# Mutating a minibinder against a Nocardia DUF4254 protein

The target is a DUF4254 domain-containing protein from Nocardia, and the sequence used here may be just one domain of it. Its binding site is formed mostly by helices, with a short loop at one edge.

Target sequence: MREMIVRTADYRSRPTLPGWRELSAAFRGAAGCQPGEHLVLRWAHALAHLHRTRITWPTEQTRIDSRRGELRTLIDDWVTVHIQPRQPWSRTTGYGQAVDDMAVAHVAAEIVLSAEHTADELHRAWSHVGYLATCWADLVTEAVDGQRTLPPRPLDHGLATEEPK

Starting binder, a 65-residue minibinder: MSKSERYEELIKPMLKKFIHAFKSGKDNGERNYISSQYIVDIIAENRDDFSPETKDLYDELKKLL

Here is the predicted structure of the unmutated complex.
């Protein structure tokens, strides 16, 4: 406790996973649009864009799905490098897959909202988004609980916004 | 029907369903809170354009959060 008070600004160099509200903002284009923002938010924004493009241009499906795979891998690698969750491997969905699933569900729910659908269909689509957001919250909690005990890093600037080498 | 009127016509019964889930007393609290907060965030910029009834439903749901 004493160290947290004295060193709050110093310990801000350790990156964290975005929460589901930040991912929601990225999917709707309110975050992740600028250089220097959290890399996972930038990749989440890109995933939602790819899903919208896939609906508009179905002939681009193979290229889009290949890029989605790349973004999922970038998210997984970022989590490995910066969060370092403890193994042994649970058989949980990977972090990149979880973000991609949320992006799919978010875009699908947007389309239901803008088209001729029933109130029941709309409620189910957004409830499904909420379910996946809950799953993400659980993954974040698991990652933090399983994080290796490491000494605090020296003061480093901008680590959360830099792509790993 | 205008695009704005069509949007609100869909949103109103959806807000009622989320509110009903809280009032039913069923144990789905975390999922219902997250789903409701998610949709509240999505439509927040539209609130001031809604009819008084829909504004009241939006505000009611937000108070449950």
């Amino acid at each position: 406790m004493r160290e947290m008070i004295v060193r709050t600004a110093d310990y801000r160099s350790r990156p964290t996973l975005p929460g589901w509200r930040e991912l929601s903002a990225a999917f709707r284009g309110a975050a992740g649009c600028q250089p220097g923002e959290h890399l996972v938010l930038r990749w989440a924004h890109a995933l939602a864009h790819l899903h919208r493009t896939r609906i508009t241009w179905p002939t681009e499906q193979t290229r889009i799905d290949s890029r989605r795979g790349e973004l999922r891998t970038l998210i997984d690698d970022w989590v490995t490098v910066h969060i370092q969750p403890r193994q042994p491997w649970s058989r949980t969905t990977g972090y990149g897959q979880a973000v991609d699933d949320m992006a799919v569900a978010h875009v699908a729910a947007e389309i239901v909202l803008s088209a001729e659908h029933t109130a029941d269909e709309l409620h189910r689509a957004w409830s499904h988004v909420g379910y996946l957001a809950t799953c993400w919250a659980d993954l974040v909690t698991e990652a933090v609980d399983g994080q290796r005990t490491l000494p605090p890093r020296p003061l480093d600037h901008g680590l959360a916004t830099e792509e790993p080498k | 029907m205008s695009k704005s009127e069509r949007y609100e016509e869909l949103i109103k019964p959806m807000l009622k369903k989320f509110i009903h889930a809280f009032k039913s007393g069923k144990d789905n609290g975390e999922r219902n809170y997250i789903s409701s907060q998610y949709i509240v965030d999505i439509i927040a910029e539209n609130r001031d354009d809604f009819s008084p009834e829909t504004k009241d439903l939006y505000d009611e749901l937000k108070k449950l959060l």

Nothing here is measured in the laboratory: all structures and effects on binding are computed predictions.

The binder meets the site with two helices. Helix 1 lies along target L113, A119, D120, L122, H123 and W126. Helix 2 shares W126 and extends over target W20, R21, H106, A133 and T134. Each variant is made from, and compared with, the best design so far, called the template. Mutations always refer to the binder.

## M14L

M14L, when compared with the starting design, produces tighter predicted binding. The methionine in helix 1 rests against target L122 and W126. Leucine keeps L122 and trades W126 for H123, while binder L10 also comes to touch L122. A branched, less flexible hydrophobic side chain may seat this helix better. The variant becomes the template.

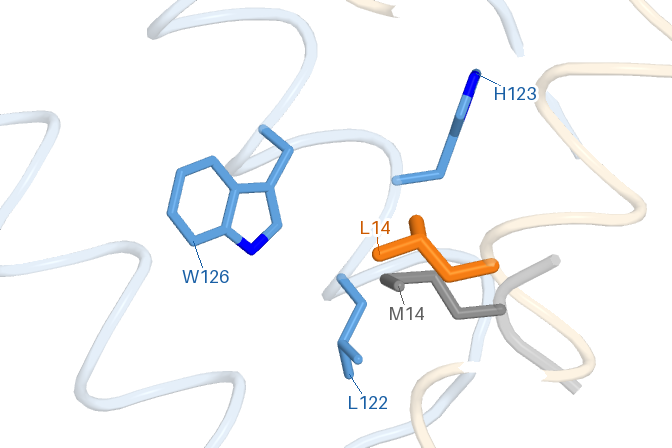
M14L beside target L122, H123 and W126, with the old side chain gray, the new one orange and target residues blue. Throughout, dashed lines are the polar contacts of just the one model drawn; some don't hold up in repeat predictions, and the text doesn't count them.

## K17L and R31N

Predicted affinity following K17L and R31N turns out far lower. Binder K17 lies along target A119, D120 and H123 and forms a salt bridge with D120. Leucine keeps only H123, and binder P13 loses target A119. In helix 2, N31 gains a hydrogen bond to target T134 where arginine has no stable partner. The lost salt bridge is the likelier cause, though neither mutation is tested alone. The template stays.

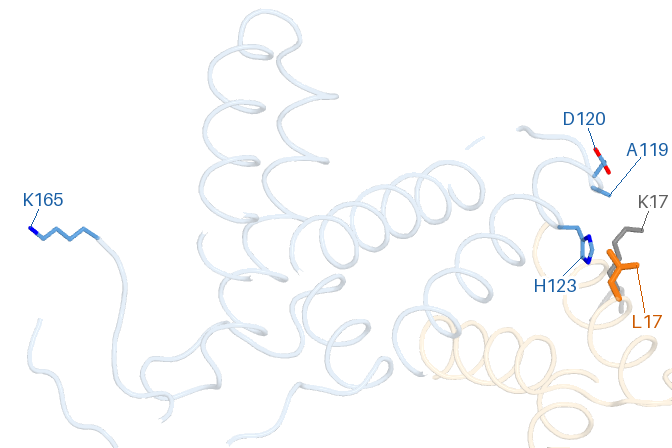
K17L with target A119, D120 and H123.

## Y7R and E9K

As a variant of the template, Y7R with E9K is predicted to be a stronger binder. Binder Y7 only grazes target L113, whereas arginine settles against it and binder I11 gives up that contact. Position 9 makes no lasting contact as either residue. Both mutations add positive charge, which might suit the nearby acidic target E116, but their contributions cannot be separated. Both enter the template.

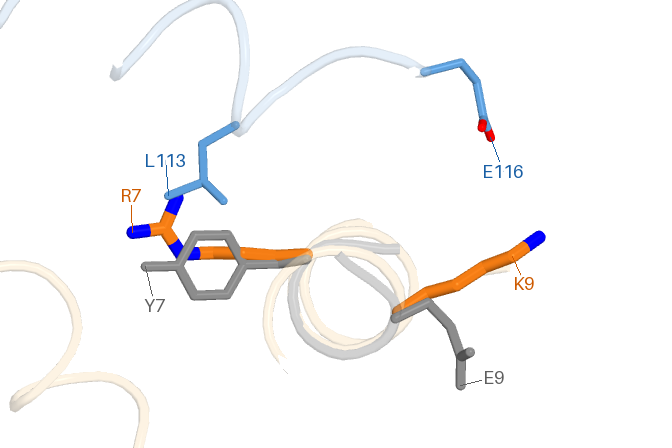
Y7R and E9K with target L113 and E116.

## R6L

With R6L applied, binding is presumably maintained, as the prediction is about the same. Neither arginine nor leucine at this early helix 1 position holds on to the target, which fits the lack of effect. The template keeps R6.

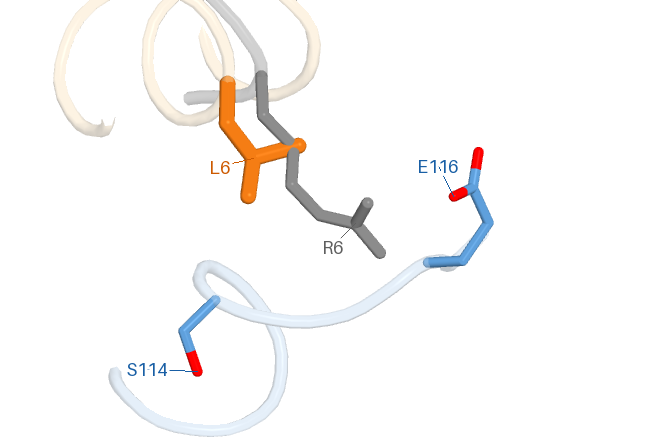
R6L near target S114 and E116.

## K17E, A21G and I34L

K17E, A21G and I34L together produce much looser predicted binding. In the template, binder K17 pairs with target D120, binder A21 brushes target H123, and binder I34 touches target W20, A133 and T134. The variant cannot be placed reliably, so its contacts are unknown. Glutamate could repel D120 and glycine could weaken helix 1, but the loss cannot be assigned to one mutation. None is kept.

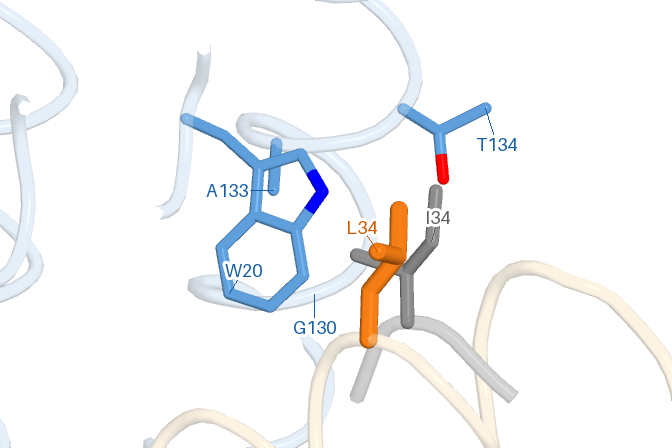
I34L with target W20, G130, A133 and T134.

## P13T, I34H and Q37F

Computed affinity following P13T, I34H and Q37F turns out far lower. Binder T13 keeps target A119 and adds L122, and binder F37 touches target W20 and R21 just as glutamine does. Binder H34 hydrogen-bonds to target T134 and touches G130, but leaves W20 and A133. Putting a polar ring on this hydrophobic patch may be costly, although the other mutations could contribute. The template stays.

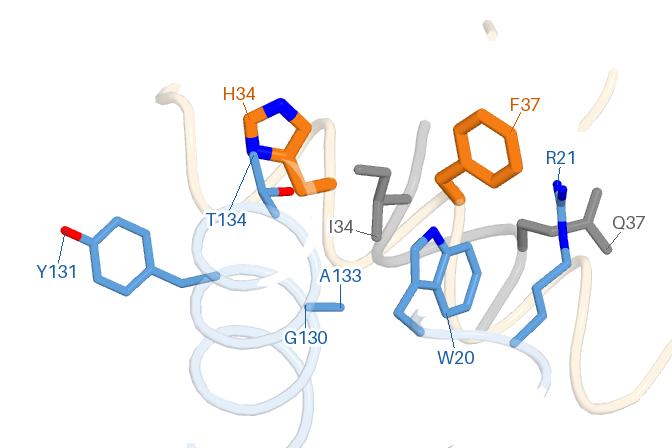
I34H and Q37F with target W20, R21, G130, A133 and T134.

## L10M and A44G

The variant with L10M and A44G is predicted to be a weaker binder than the template. Binder L10 touches target L113 and L122, and methionine extends this to A115 and E116 in the loop. Binder L14 shifts from target H123 to W126. Position 44 stays clear of the target, so the contacts do not readily explain the loss. Glycine's poor helix propensity is one possibility. The pair is not kept.

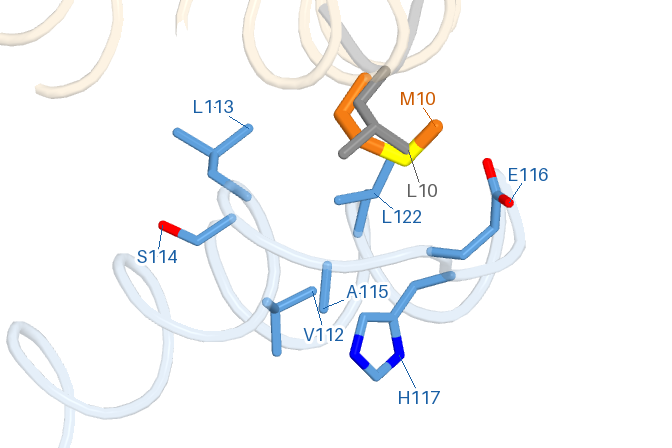
L10M with target L113, A115, E116 and L122.

## E30R

With E30R applied, predicted binding is essentially maintained. Binder E30, in helix 2, sits near the like charge of target D138, and arginine turns that encounter into a salt bridge. This sounds favorable, but a pair exposed to water often gains little over its separately hydrated charges, which may apply here. The template keeps E30.

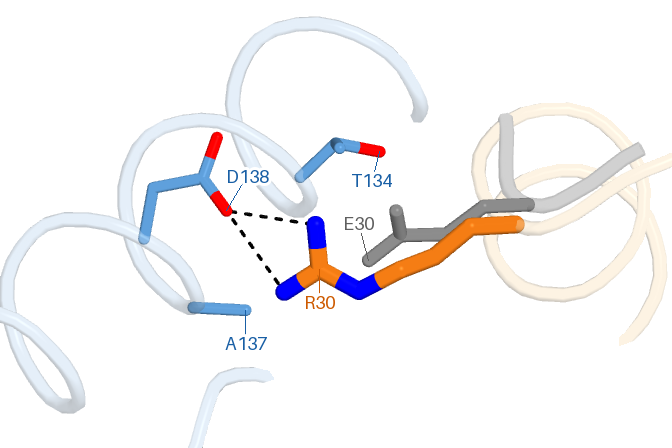
E30R with target T134, A137 and D138.

## Q37A

Q37A, when compared with the template, produces looser predicted binding. Binder Q37 lies against target W20 and R21, while the short alanine reaches only W20. In this template, leaving R21 less covered appears to carry a cost. Glutamine stays.

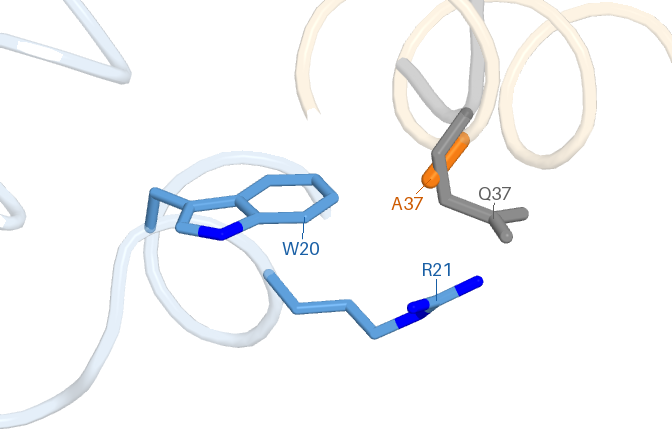
Q37A with target W20 and R21.

## L14T and D41E

Modelled affinity following L14T and D41E turns out far lower. Binder T14 touches target H123 and W126 but loses L122. Binder E41 preserves the salt bridge with target R21 and adds W20, while binder Q37 loses R21. New contacts from binder L10 and I11, to target T118 and L113 respectively, do not compensate. A small polar threonine plausibly fills leucine's hydrophobic place poorly, though D41E may share the blame. Neither is kept.

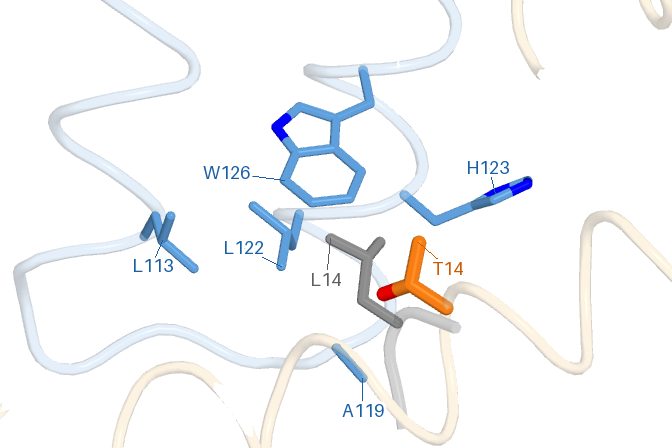
L14T with target L122, H123 and W126.

## S35D

As a variant of the template, S35D is predicted to be a weaker binder. Binder S35 only skims target S127, G130 and Y131. Aspartate makes a backbone hydrogen bond with target W126, and binder R31 and I42 gain contacts too. Helix 1, however, loses ground: binder L10, P13 and L14 let go of target L122, A119 and H123, respectively. Accommodating a charge here may shift the binder at that helix's expense. Serine stays.

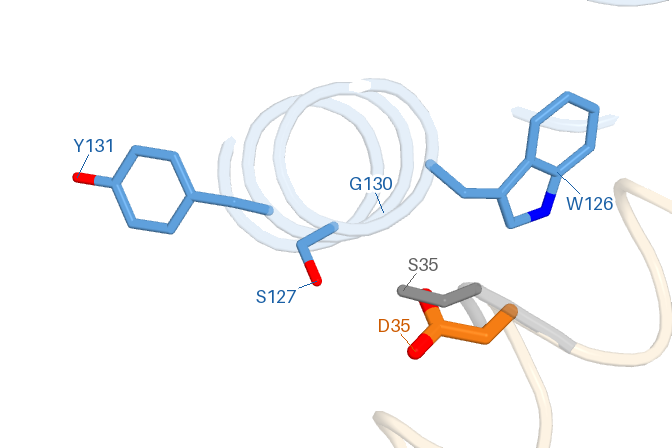
S35D with target W126, S127, G130 and Y131.

## R6K and K17Y

With R6K and K17Y applied, binding is predicted to be greatly reduced. Position 6 remains away from the target. Binder Y17 keeps target H123 but loses A119 and the D120 salt bridge. Binder P13 also loses A119, and binder L14 and F18 lose H123. Alongside the leucine and glutamate variants, this suggests that position 17 needs its positive charge. The template stays.

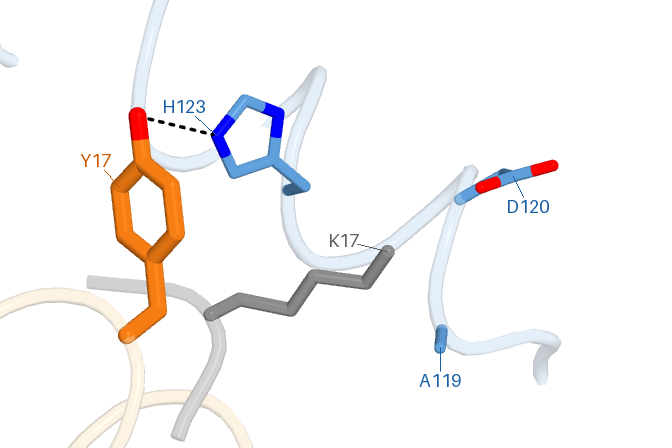
K17Y with target A119, D120 and H123.

## R6L, L10M and E30R

R6L, L10M and E30R together produce tighter predicted binding than the template. Binder L6 now rests against target S114 and A115, and binder M10 adds the loop residues A115, E116 and H117 to L113 and L122. Binder R30 forms its salt bridge with target D138. Elsewhere, binder K9 pairs with target E116, binder L14 adds target W126, and binder I42 adds target H106.

R6L and E30R each change little alone, and L10M has appeared only alongside A44G. The combination may work by drawing helix 1 onto the loop, but no single mutation can claim the gain. All three enter the template.

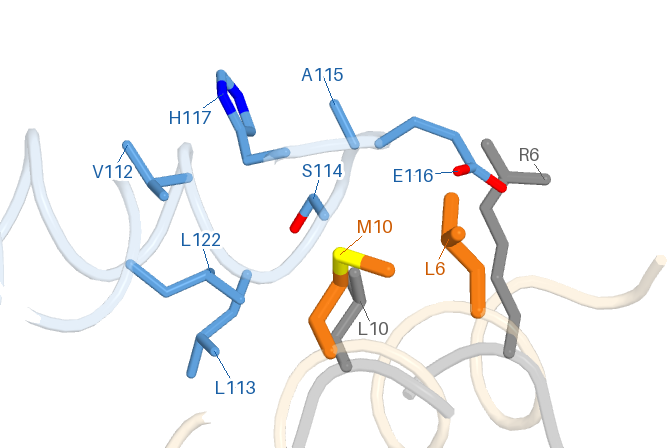
L10M and R6L with target L113, S114, A115, E116, H117 and L122.

## R30L, Q37L and I42V

Predicted affinity following R30L, Q37L and I42V turns out far lower. Binder L30 trades the salt bridge with target D138 for contact with T134. Binder L37 keeps target W20 but loses R21, and the shorter binder V42 keeps target W126 but loses H106. Binder I34 and Y38 also lose target A133. These losses along helix 2 may add up, despite a new hydrogen bond from binder S35 to the target W126 backbone. None of the mutations is kept.

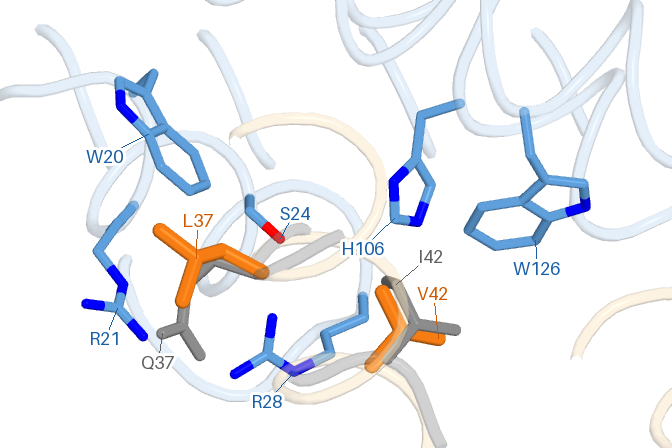
I42V and Q37L with target W20, R21, H106 and W126.

## M10F, L14F and A21Y

The variant with M10F, L14F and A21Y is predicted to be a much weaker binder. Binder F10 loses target L113 and H117, binder F14 loses target W126, and binder Y21 finds no lasting partner. Although unchanged, binder K17 loses target A119 and its salt bridge with D120. The rigid rings may be too bulky to let helix 1 sit as it did. The template stays.

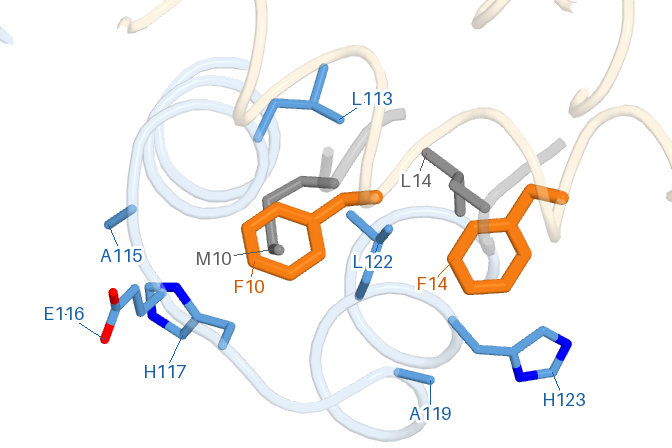
M10F and L14F with target L113, E116, H117, L122 and H123.

## I34L

With I34L applied, binding is expected to be maintained. Leucine keeps isoleucine's contacts with target W20 and T134, giving up only A133. The patch seems to accept either aliphatic shape, which suggests that the earlier loss with K17E and A21G owes little to I34L. With no clear gain, isoleucine stays.

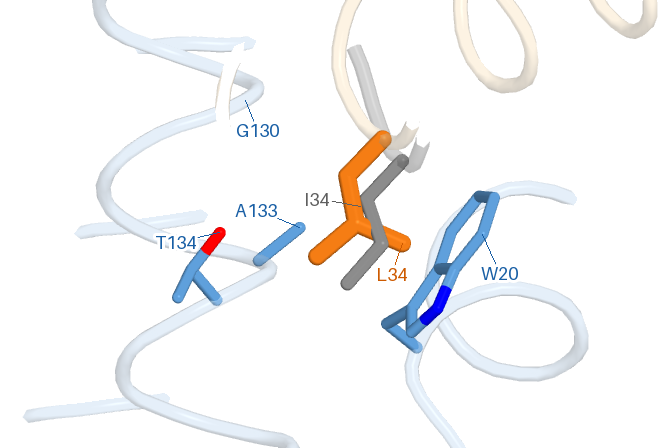
I34L with target W20, A133 and T134.

## I34L and Q37A

I34L with Q37A, when compared with the template, produces roughly equivalent predicted binding. As before, binder L34 loses target A133 and binder A37 loses target R21. This time, binder D41 lies more closely against R21, perhaps making up for the missing glutamine. The earlier cost of Q37A therefore seems to depend on context, since both the template and position 34 now differ. The template stays.

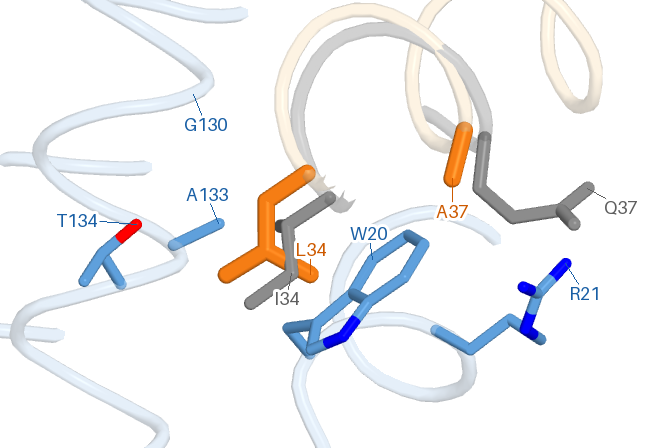
I34L and Q37A with target W20, R21, A133 and T134.

## L14F and Y38R

Computed affinity following L14F and Y38R turns out far lower, and the model finds no trustworthy placement for the variant. In the template, binder L14 touches target L122, H123 and W126. Binder Y38 nestles among target W20, S24, H106, W126, V129 and A133 and hydrogen-bonds to H106. Arginine would put a charge in this largely hydrophobic pocket, but L14F also appears in another much weaker variant, so either could be responsible. Neither is kept.

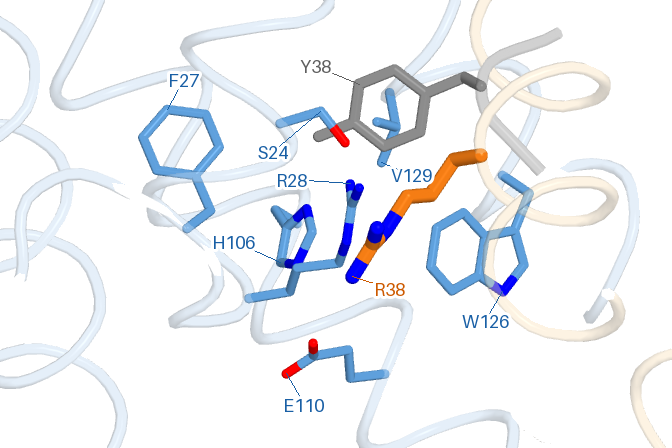
Y38R, laid onto the template's pose, with target S24, H106, W126 and V129.

## The final design

The best design comes from the R6L, L10M and E30R variant and also carries M14L, Y7R and E9K. It is predicted to bind far better than the starting design, with a confidently modelled interface.

Final sequence: MSKSELREKMIKPLLKKFIHAFKSGKDNGRRNYISSQYIVDIIAENRDDFSPETKDLYDELKKLL

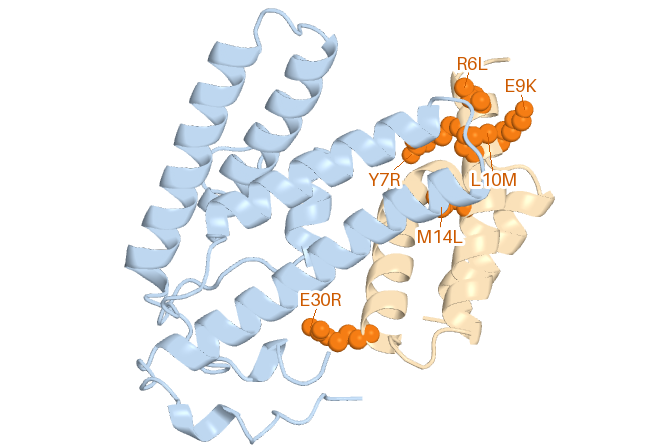
The whole final complex, with the target pale blue, the binder pale orange and side chains that differ from the start as orange spheres.

## What this target wants from a binder

On helix 1, the predictions favor leucine at position 14 against target L122, H123 and W126, with lysine at 17 pairing with target D120. Binder F18, never varied, also covers H123 and W126. At the target loop, they favor binder L6, K9 and M10 as a group, in a design that also has R7 and R30.

On helix 2, the favored designs keep binder Y38 in the pocket by target H106, with binder I39 and I42 against target W126. Position 34 takes isoleucine or leucine against target W20, and binder D41 pairs with target R21. Glutamine is the safer choice at 37, though alanine is tolerated in one setting. Binder R30 complements target D138 but brings no clear gain alone.

The predictions argue against aspartate at 35. They also disfavor variants that remove the positive charge at 17, place aromatic rings at 10 or 14, or put threonine at 14, histidine at 34, arginine at 38 or glycine in the helices. Those mutations appear only in combinations, so each warning is an inference. Above all, the predictions favor keeping both helices seated, since a new hydrogen bond may not repay the contacts lost elsewhere.